Mutating an antibody Fv against a Pseudomonas DUF2511 protein

The starting design was an antibody Fv whose heavy chain (HC) and light chain (LC) sat across a surface of short helical stretches and loops on a DUF2511 domain-containing protein from Pseudomonas. All structures and binding effects described here, however plausible, were computed rather than measured.

Target: MKRMTLSIVVLAMLASGVCGAERKSLKVSSKDYGDDWPFTVASVDLLCFGPSPKALARTSDGTVYALSGSARSHAKDHGWSDGEDITKPNPTMPSIKMDYSDIVQRAQALCGDA

Starting design: VH: QVQLQESGPGLVAPSQSLSITCTVSGFSLTSYNVNWVRQPPGKGLEWLGMIRKNGNTYYNSALKSRLSISKDNSKSQVFLKMNSLHTDDTARYYCARKIAEVMDYWGQGTTLTVSS VL: DIVLTQSPASLSASVGETVTITCRASGNIDKRLAWYQQKQGKSPQLLVYYTSFLADGVPSRFSGSGSGTQYSLKINSLQPEDFGSYYCQHGFDGLSTFGGGTKLEIK

Predicted structure:
Amino acid sequence: MKRMTLSIVVLAMLASGVCGAERKSLKVSSKDYGDDWPFTVASVDLLCFGPSPKALARTSDGTVYALSGSARSHAKDHGWSDGEDITKPNPTMPSIKMDYSDIVQRAQALCGDA
Amino acid sequence: QVQLQESGPGLVAPSQSLSITCTVSGFSLTSYNVNWVRQPPGKGLEWLGMIRKNGNTYYNSALKSRLSISKDNSKSQVFLKMNSLHTDDTARYYCARKIAEVMDYWGQGTTLTVSS
Amino acid sequence: DIVLTQSPASLSASVGETVTITCRASGNIDKRLAWYQQKQGKSPQLLVYYTSFLADGVPSRFSGSGSGTQYSLKINSLQPEDFGSYYCQHGFDGLSTFGGGTKLEIK
Repeated sequence: MKRMTLSIVVLAMLASGVCGAERKSLKVSSKDYGDDWPFTVASVDLLCFGPSPKALARTSDGTVYALSGSARSHAKDHGWSDGEDITKPNPTMPSIKMDYSDIVQRAQALCGDA
Repeated sequence: QVQLQESGPGLVAPSQSLSITCTVSGFSLTSYNVNWVRQPPGKGLEWLGMIRKNGNTYYNSALKSRLSISKDNSKSQVFLKMNSLHTDDTARYYCARKIAEVMDYWGQGTTLTVSS
Repeated sequence: DIVLTQSPASLSASVGETVTITCRASGNIDKRLAWYQQKQGKSPQLLVYYTSFLADGVPSRFSGSGSGTQYSLKINSLQPEDFGSYYCQHGFDGLSTFGGGTKLEIK
């Protein structure tokens, strides 16, 4: 009878996927940045993609936003939204968006761990 | 009445080190970023680097190994240091206040001559 | 890294003429382009930011335009005080770069 075959296949597939994903993300939030928090949402998960490190932010609904210039250049290829869509106006020059370059640098450091 | 003023040694020998000071007034270094830009005689502008209000630094990749930017918030001073000077480092050196991605106020610059 | 290519490198024009200076980026810069004016012997001054917004005190005869990789500064009805050098600039990710400059001389 084939009772044991199903159990072995399920166990093998569940063991392989969990450990790597968390090393590539970092949660950041407005309470760590105060008035310097650049985003219209309270927190994001920072991600990095590829050897030309592409800085990304993921919001709680799962949408991924391209932050760095290299990420924005490849956004259409990966289905990433534009990071400016979740970025606050600059308080002293409201026609342009807040600078988030320090957050880009933190996200890019995640690729160094890979 | 935002003002920036650069001061430096004027003349330095090759292989020596440079230190230029930018003294600011009318704004706080804890609230604004400051950039360094140079201009060789008769040539264009070259961005050197930036120090942010939080102290993080960014550098021109071609010069990064020779540059250091630091500041003293209480003295309203930003410092540019450059090692291993060449005659090609002869230029007028500017500091400028950065807002967003642009430089809205500039110092008048100080000339550095690197000559034996 | 983004490279900005300005053209022409130099330009002669008369008072009252209209001139256009161009700046081409090596990749899409999403309108994050500024223009600076530098008069002879003076510091650069911010002229235009984010492609088309004039800095405070800049006369309306200056206008900026462009998108993607192609940008222009237009100066209508040149005045004697407009002669000097013009630089485009892009900044993002904490880094900045300038174009090679355009020297605008009186004819």

Residues are numbered sequentially along each chain, and those without an HC or LC label belong to the target. The HC CDR-H2 loop gathered polar side chains around D102 and reached D36. CDR-H3 and the LC CDR-L2 region lay against the loop carrying T92, M93, S95 and I96. CDR-L1 faced R72 and E84, while CDR-L3 covered L67 through G69. This design served as the initial running best.

The first step paired LC Y49N, in the framework, with LC F53Y in CDR-L2. With this variant, binding was expected to decrease sharply relative to the running best. LC Y49 had rested against M93 and I96, and LC F53 against S95. The variant could not be placed reliably on the target, so its contacts were unknown. Losing an aromatic ring beside hydrophobic residues was a plausible cause, but the mutations were not tested separately. Neither was kept.

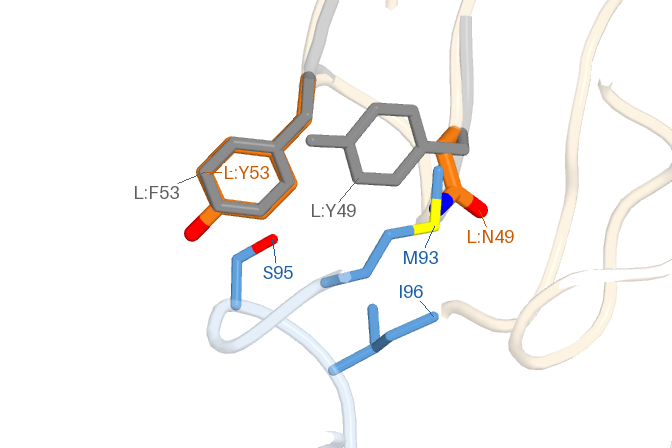
LC Y49N and F53Y laid onto the earlier pose near M93, S95 and I96, with old side chains gray, new ones orange and target residues blue. Throughout, dashed lines are the polar contacts of just the one model drawn; the discussion ignores those that don't recur across predictions.

Next came LC F92E in CDR-L3. Its predicted affinity was greatly improved. The phenylalanine had touched L67, S68, G69, R72 and Y100. Glutamate retained only G69 as a packing partner but formed a salt bridge with R72. In a site already crowded by the positive charges of R72 and LC R32, an added acid probably repaid the lost packing. This variant became the running best.

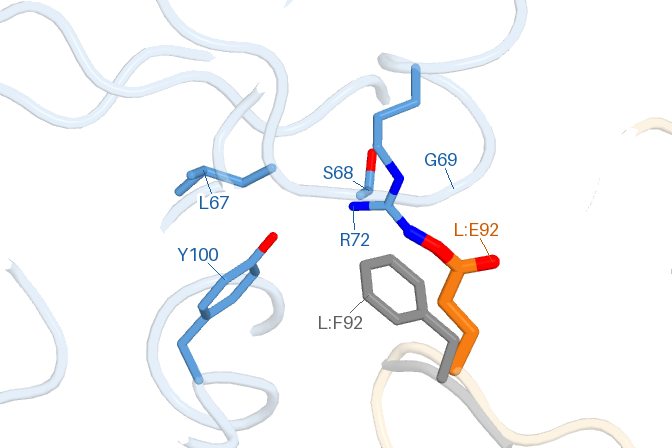
LC F92E beside L67, S68, G69, R72 and Y100.

LC R32N, in CDR-L1, gave a complex predicted to bind far less tightly than the running best. The arginine had bridged to E84 while lying close to the like charge of R72. The shorter, neutral asparagine made no steady contact. Reaching E84 apparently mattered more than relieving the repulsion, and the arginine stayed.

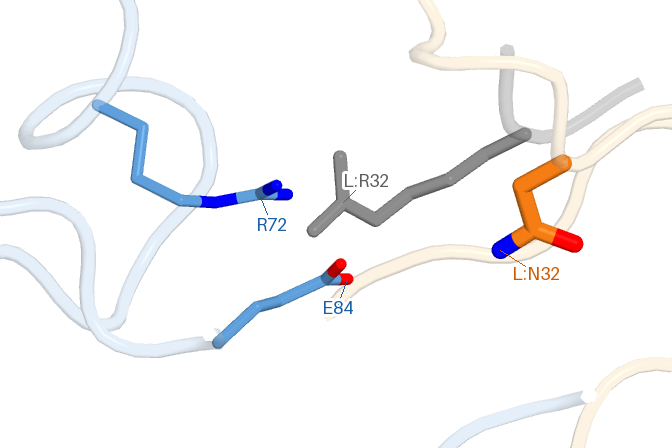
LC R32N with R72 and E84.

When LC D93S was introduced in CDR-L3, binding was expected to fall steeply. The aspartate had lain against S68 and V104 and accepted a hydrogen bond from the G69 backbone. Serine kept only V104. Although LC E92 picked up a bond to that backbone, it did not seem to replace the aspartate as an anchor. The mutation was dropped.

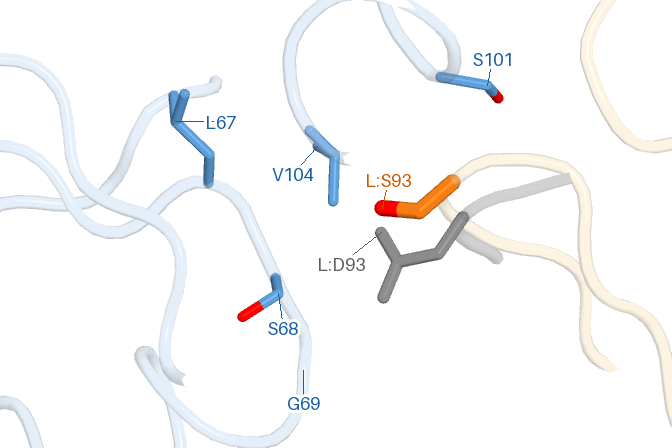
LC D93S among L67, S68, G69, S101 and V104.

For HC K53D in CDR-H2, predicted affinity was compromised. Lysine had formed a salt bridge with D36, whereas aspartate placed one negative charge beside another. Turning attraction into repulsion was the likely cost, and the lysine was retained.

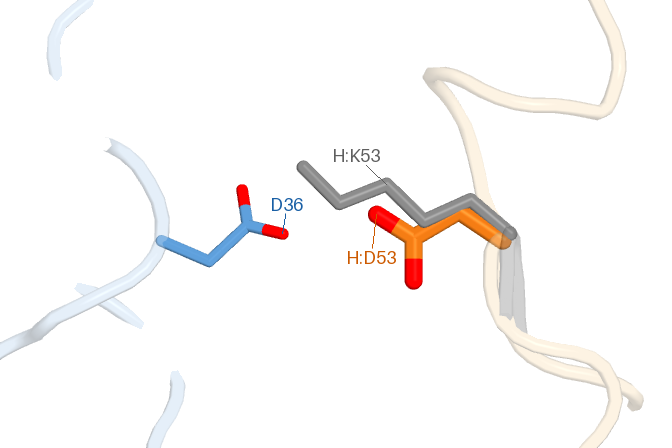
HC K53D opposite D36.

The following step combined HC Y32F in CDR-H1 with HC R52S in CDR-H2. This complex was modelled as binding much more tightly than the running best. HC Y32 had only grazed T92, and phenylalanine made no steady contact. HC R52 had formed salt bridges with D99 and D102 and a hydrogen bond to S101; serine simply hydrogen-bonded to D102. Meanwhile, the HC T57 backbone gained a bond to Q105, and HC A100 met I96. A smaller residue may have let the loop settle better, showing that salt bridges can be dispensable, but neither mutation could be credited alone. Both were carried forward.

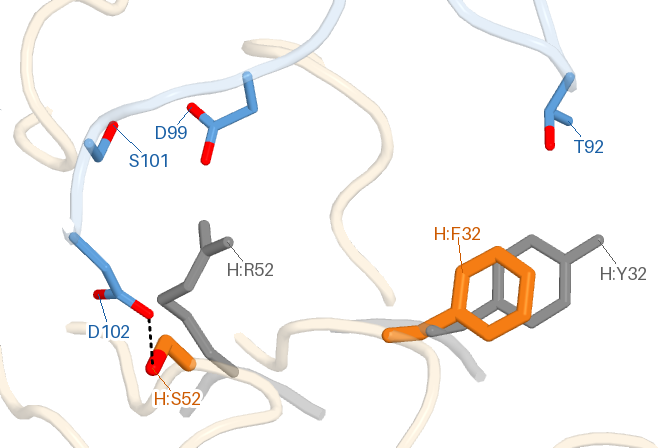
HC R52S and Y32F with T92, D99, S101 and D102.

With HC T57D in CDR-H2 and LC Y49W together, binding was expected to decrease. HC position 57 held Q105 through its backbone, so that bond survived the exchange. Tryptophan at LC position 49 still touched M93 but no longer I96. The larger ring may have fitted this loop less well, although the added acid could also have contributed. The running best was unchanged.

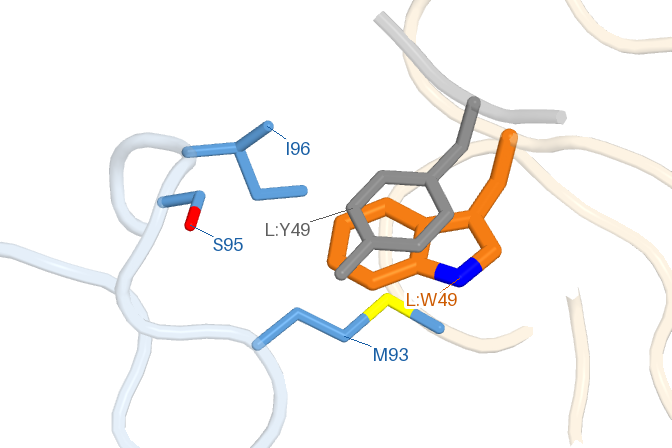
LC Y49W against M93, S95 and I96.

LC D30F in CDR-L1 was then joined with LC E92F. Predicted affinity was improved. In the running best, LC D30 had no steady partner, whereas the new phenylalanine lay against R72 and S73. The restored LC F92 gave up the salt bridge and packed against G69 and R72, and HC F32 now reached T92. An arginine offers a flat charged head and a hydrocarbon stem, both of which suit aromatic rings. Since glutamate had earlier been preferred at LC position 92, the best choice there probably depended on the rest of the design. The pair entered the running best.

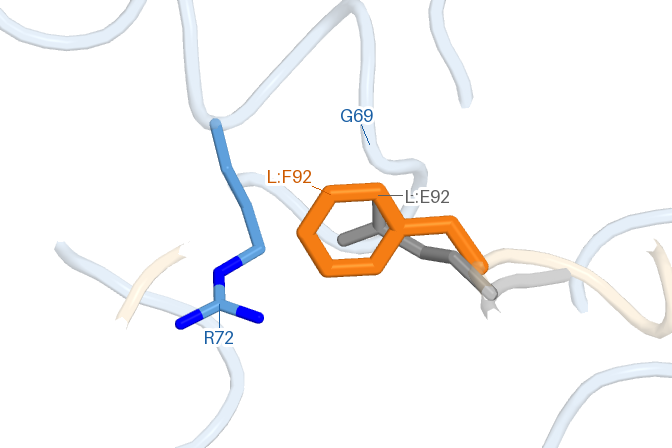
LC E92F beside G69 and R72.

The LC F30R complex was predicted to bind far less tightly. Arginine found a salt bridge with D82, but lost the ring's contact with S73 and brought another positive charge next to R72. Repulsion and poorer packing probably outweighed the new bridge, so phenylalanine remained.

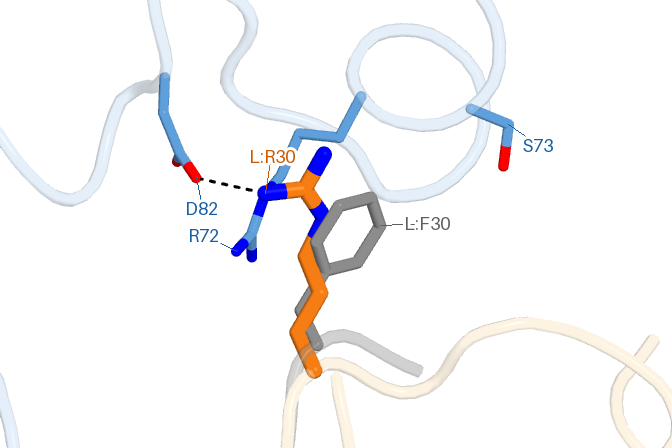
LC F30R with R72, S73 and D82.

Once LC Y50L in CDR-L2 and LC D93P were applied, binding was expected to weaken. Leucine preserved the tyrosine's contact with I96 but lacked the hydroxyl that had bonded to E84. Proline packed against Y100, S101 and V104 while giving up S68 and the bond to the G69 backbone. Each mutation thus removed a hydrogen bond, and either could have caused the decline. Both were discarded.

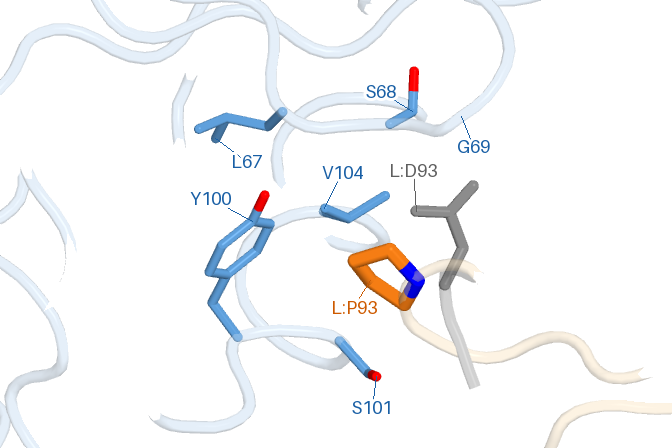
LC D93P among L67, S68, G69, Y100, S101 and V104.

For LC G94E in CDR-L3, predicted affinity was severely compromised. The glycine backbone had hydrogen-bonded to S101. Glutamate lost that bond and only brushed S101, V104 and Q108. This suggested that the loop had little room for a side chain where it approached the helix, and glycine was kept.

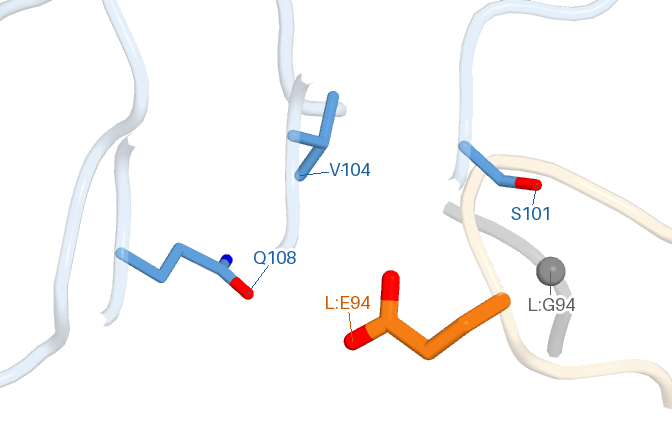
LC G94E near S101, V104 and Q108.

HC N56I in CDR-H2, combined with LC D93S, gave a complex computed to bind much less tightly. Isoleucine still touched D102 but could not donate the asparagine's hydrogen bond. Serine again lost S68 and the G69 backbone. Because LC D93S had been costly by itself, the share due to HC N56I could not be judged. Neither was adopted.

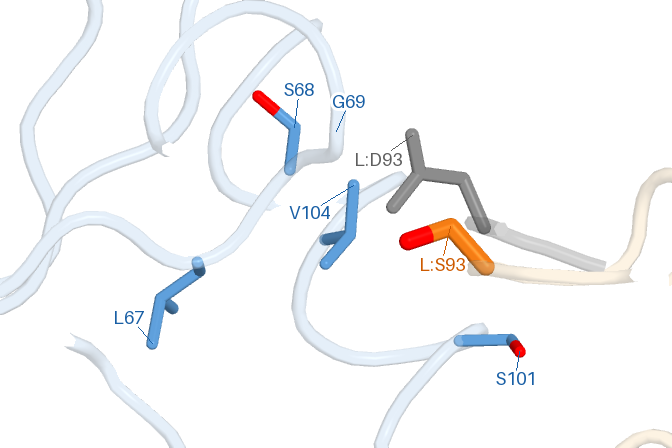
LC D93S with L67, S68, G69, S101 and V104.

With HC Y58R in CDR-H2 and HC I99L in CDR-H3, binding was expected to drop markedly. The tyrosine had rested on S101 and Q105 and hydrogen-bonded to D102 and to the backbone of S101 and D102. Arginine kept Q105 and bonded to Q108, but abandoned that network. Leucine touched T92 and M93 just as isoleucine had, making HC Y58R the likelier cause. The pair was set aside.

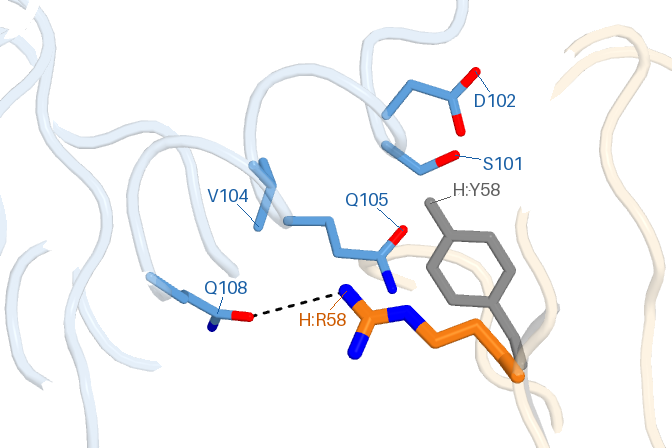
HC Y58R along S101, D102, V104, Q105 and Q108.

Another step coupled HC M103P in CDR-H3 with LC F30D. Predicted affinity was strongly compromised. Aspartate formed a salt bridge with R72 in place of the ring's packing on R72 and S73. HC position 103 had no steady target contact in either form, but proline restricts the backbone, and neighboring HC V102 lost its hold on M93. A distorted loop, the missing ring or both could have been responsible, and the running best stood.

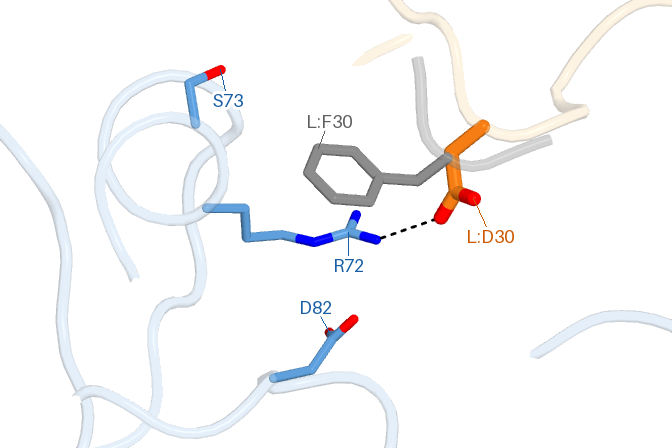
LC F30D with R72, S73 and D82.

The LC G94Y complex was predicted to bind far less tightly than the running best. Tyrosine kept the backbone bond to S101, packed against that residue and bonded to Q108. However, HC Y58 lost its packing on S101 and its bonds to the S101 and D102 backbone. The new ring appeared to gain contacts at its neighbor's expense. As with glutamate, there seemed to be too little space, and glycine stayed.

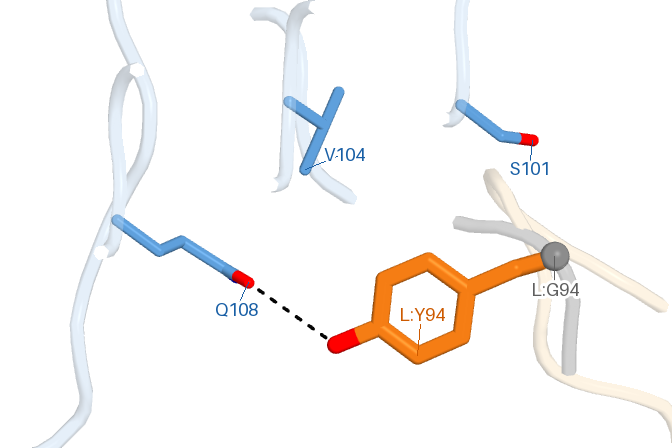
LC G94Y beside S101, V104 and Q108.

With HC I99V, binding was expected to stay about level. Valine touched T92 and M93 as isoleucine did, so the extra carbon apparently added little. Isoleucine was left in place.

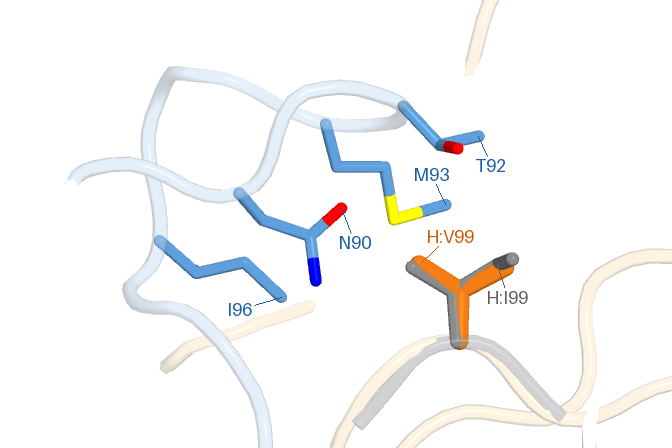
HC I99V near N90, T92, M93 and I96.

For HC F32E, predicted affinity was essentially unaltered. Packing against T92 gave way to a hydrogen bond with it. Threonine carries both a methyl and a hydroxyl, which may explain why either partner served. The mutation was not carried forward.

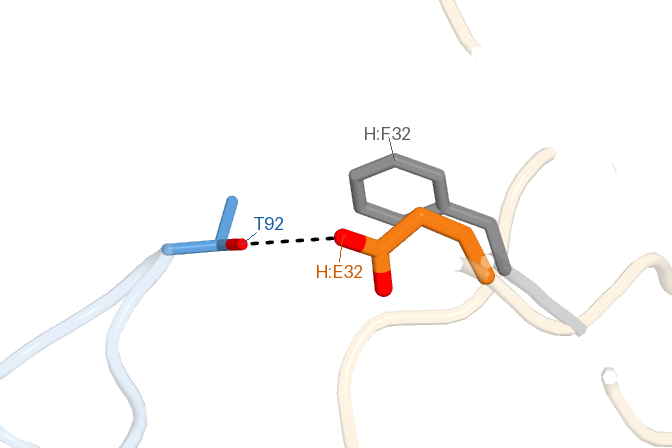
HC F32E next to T92.

HC Y58N together with LC R32W produced a complex modelled as binding much less tightly. Asparagine scarcely reached Q105 and lost the tyrosine's bonds at S101 and D102. Tryptophan packed against E84 and I96, but offered E84 a neutral hydrogen bond instead of a salt bridge. Both losses echoed earlier steps, though their separate costs were unknown. Neither mutation was kept.

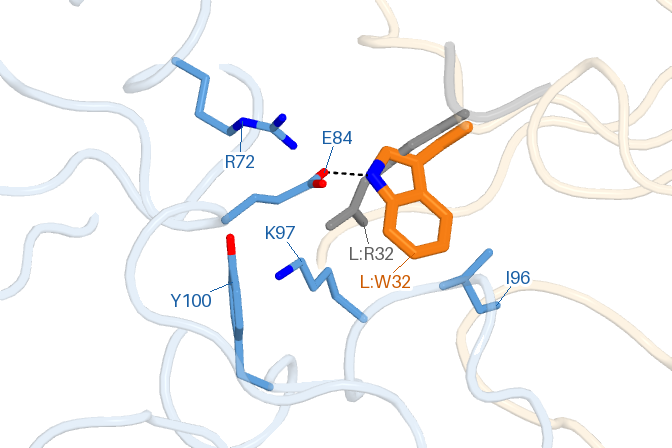
LC R32W among R72, E84, I96, K97 and Y100.

The best design overall therefore carried HC Y32F, HC R52S and LC D30F, with LC position 92 returned to phenylalanine. Its interface was modelled with confidence, and it was predicted to bind far better than the starting design.

Final design: VH: QVQLQESGPGLVAPSQSLSITCTVSGFSLTSFNVNWVRQPPGKGLEWLGMISKNGNTYYNSALKSRLSISKDNSKSQVFLKMNSLHTDDTARYYCARKIAEVMDYWGQGTTLTVSS VL: DIVLTQSPASLSASVGETVTITCRASGNIFKRLAWYQQKQGKSPQLLVYYTSFLADGVPSRFSGSGSGTQYSLKINSLQPEDFGSYYCQHGFDGLSTFGGGTKLEIK

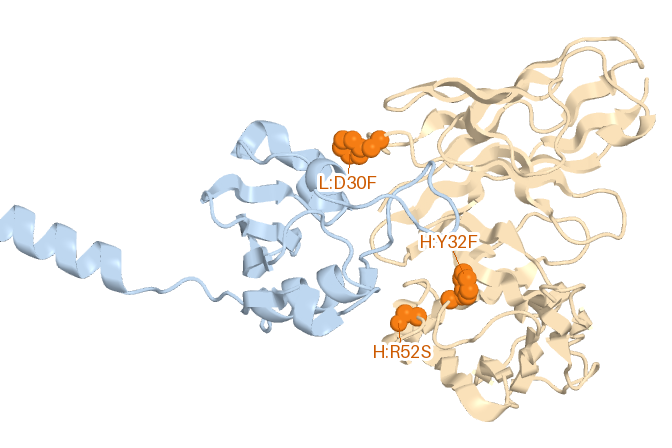
The whole final complex, with the target pale blue, the binder pale orange and side chains that differ from the start as orange spheres.

On the helix bearing S101 and D102, the predictions favored neutral hydrogen-bonding groups: HC S52, N54 and N56 and the ring and hydroxyl of HC Y58, although none was tested alone. Single mutations gave firmer support to an aspartate at LC 93 for the G69 backbone, a glycine at LC 94 beside S101, and positive charges at HC 53 for D36 and LC 32 for E84. Around R72, the favored arrangement was aromatic rings at LC 30 and 92, with glutamate at LC 92 useful when LC 30 was aspartate. The loop from T92 to I96 appeared to suit aromatic residues at LC 49, 50 and 53 and an aliphatic one at HC 99, while HC 32 tolerated a ring or an acid. The predictions argued against an acid facing D36, further positive charge beside R72, bulk at LC 94, and new contacts bought by disturbing HC Y58 or LC D93.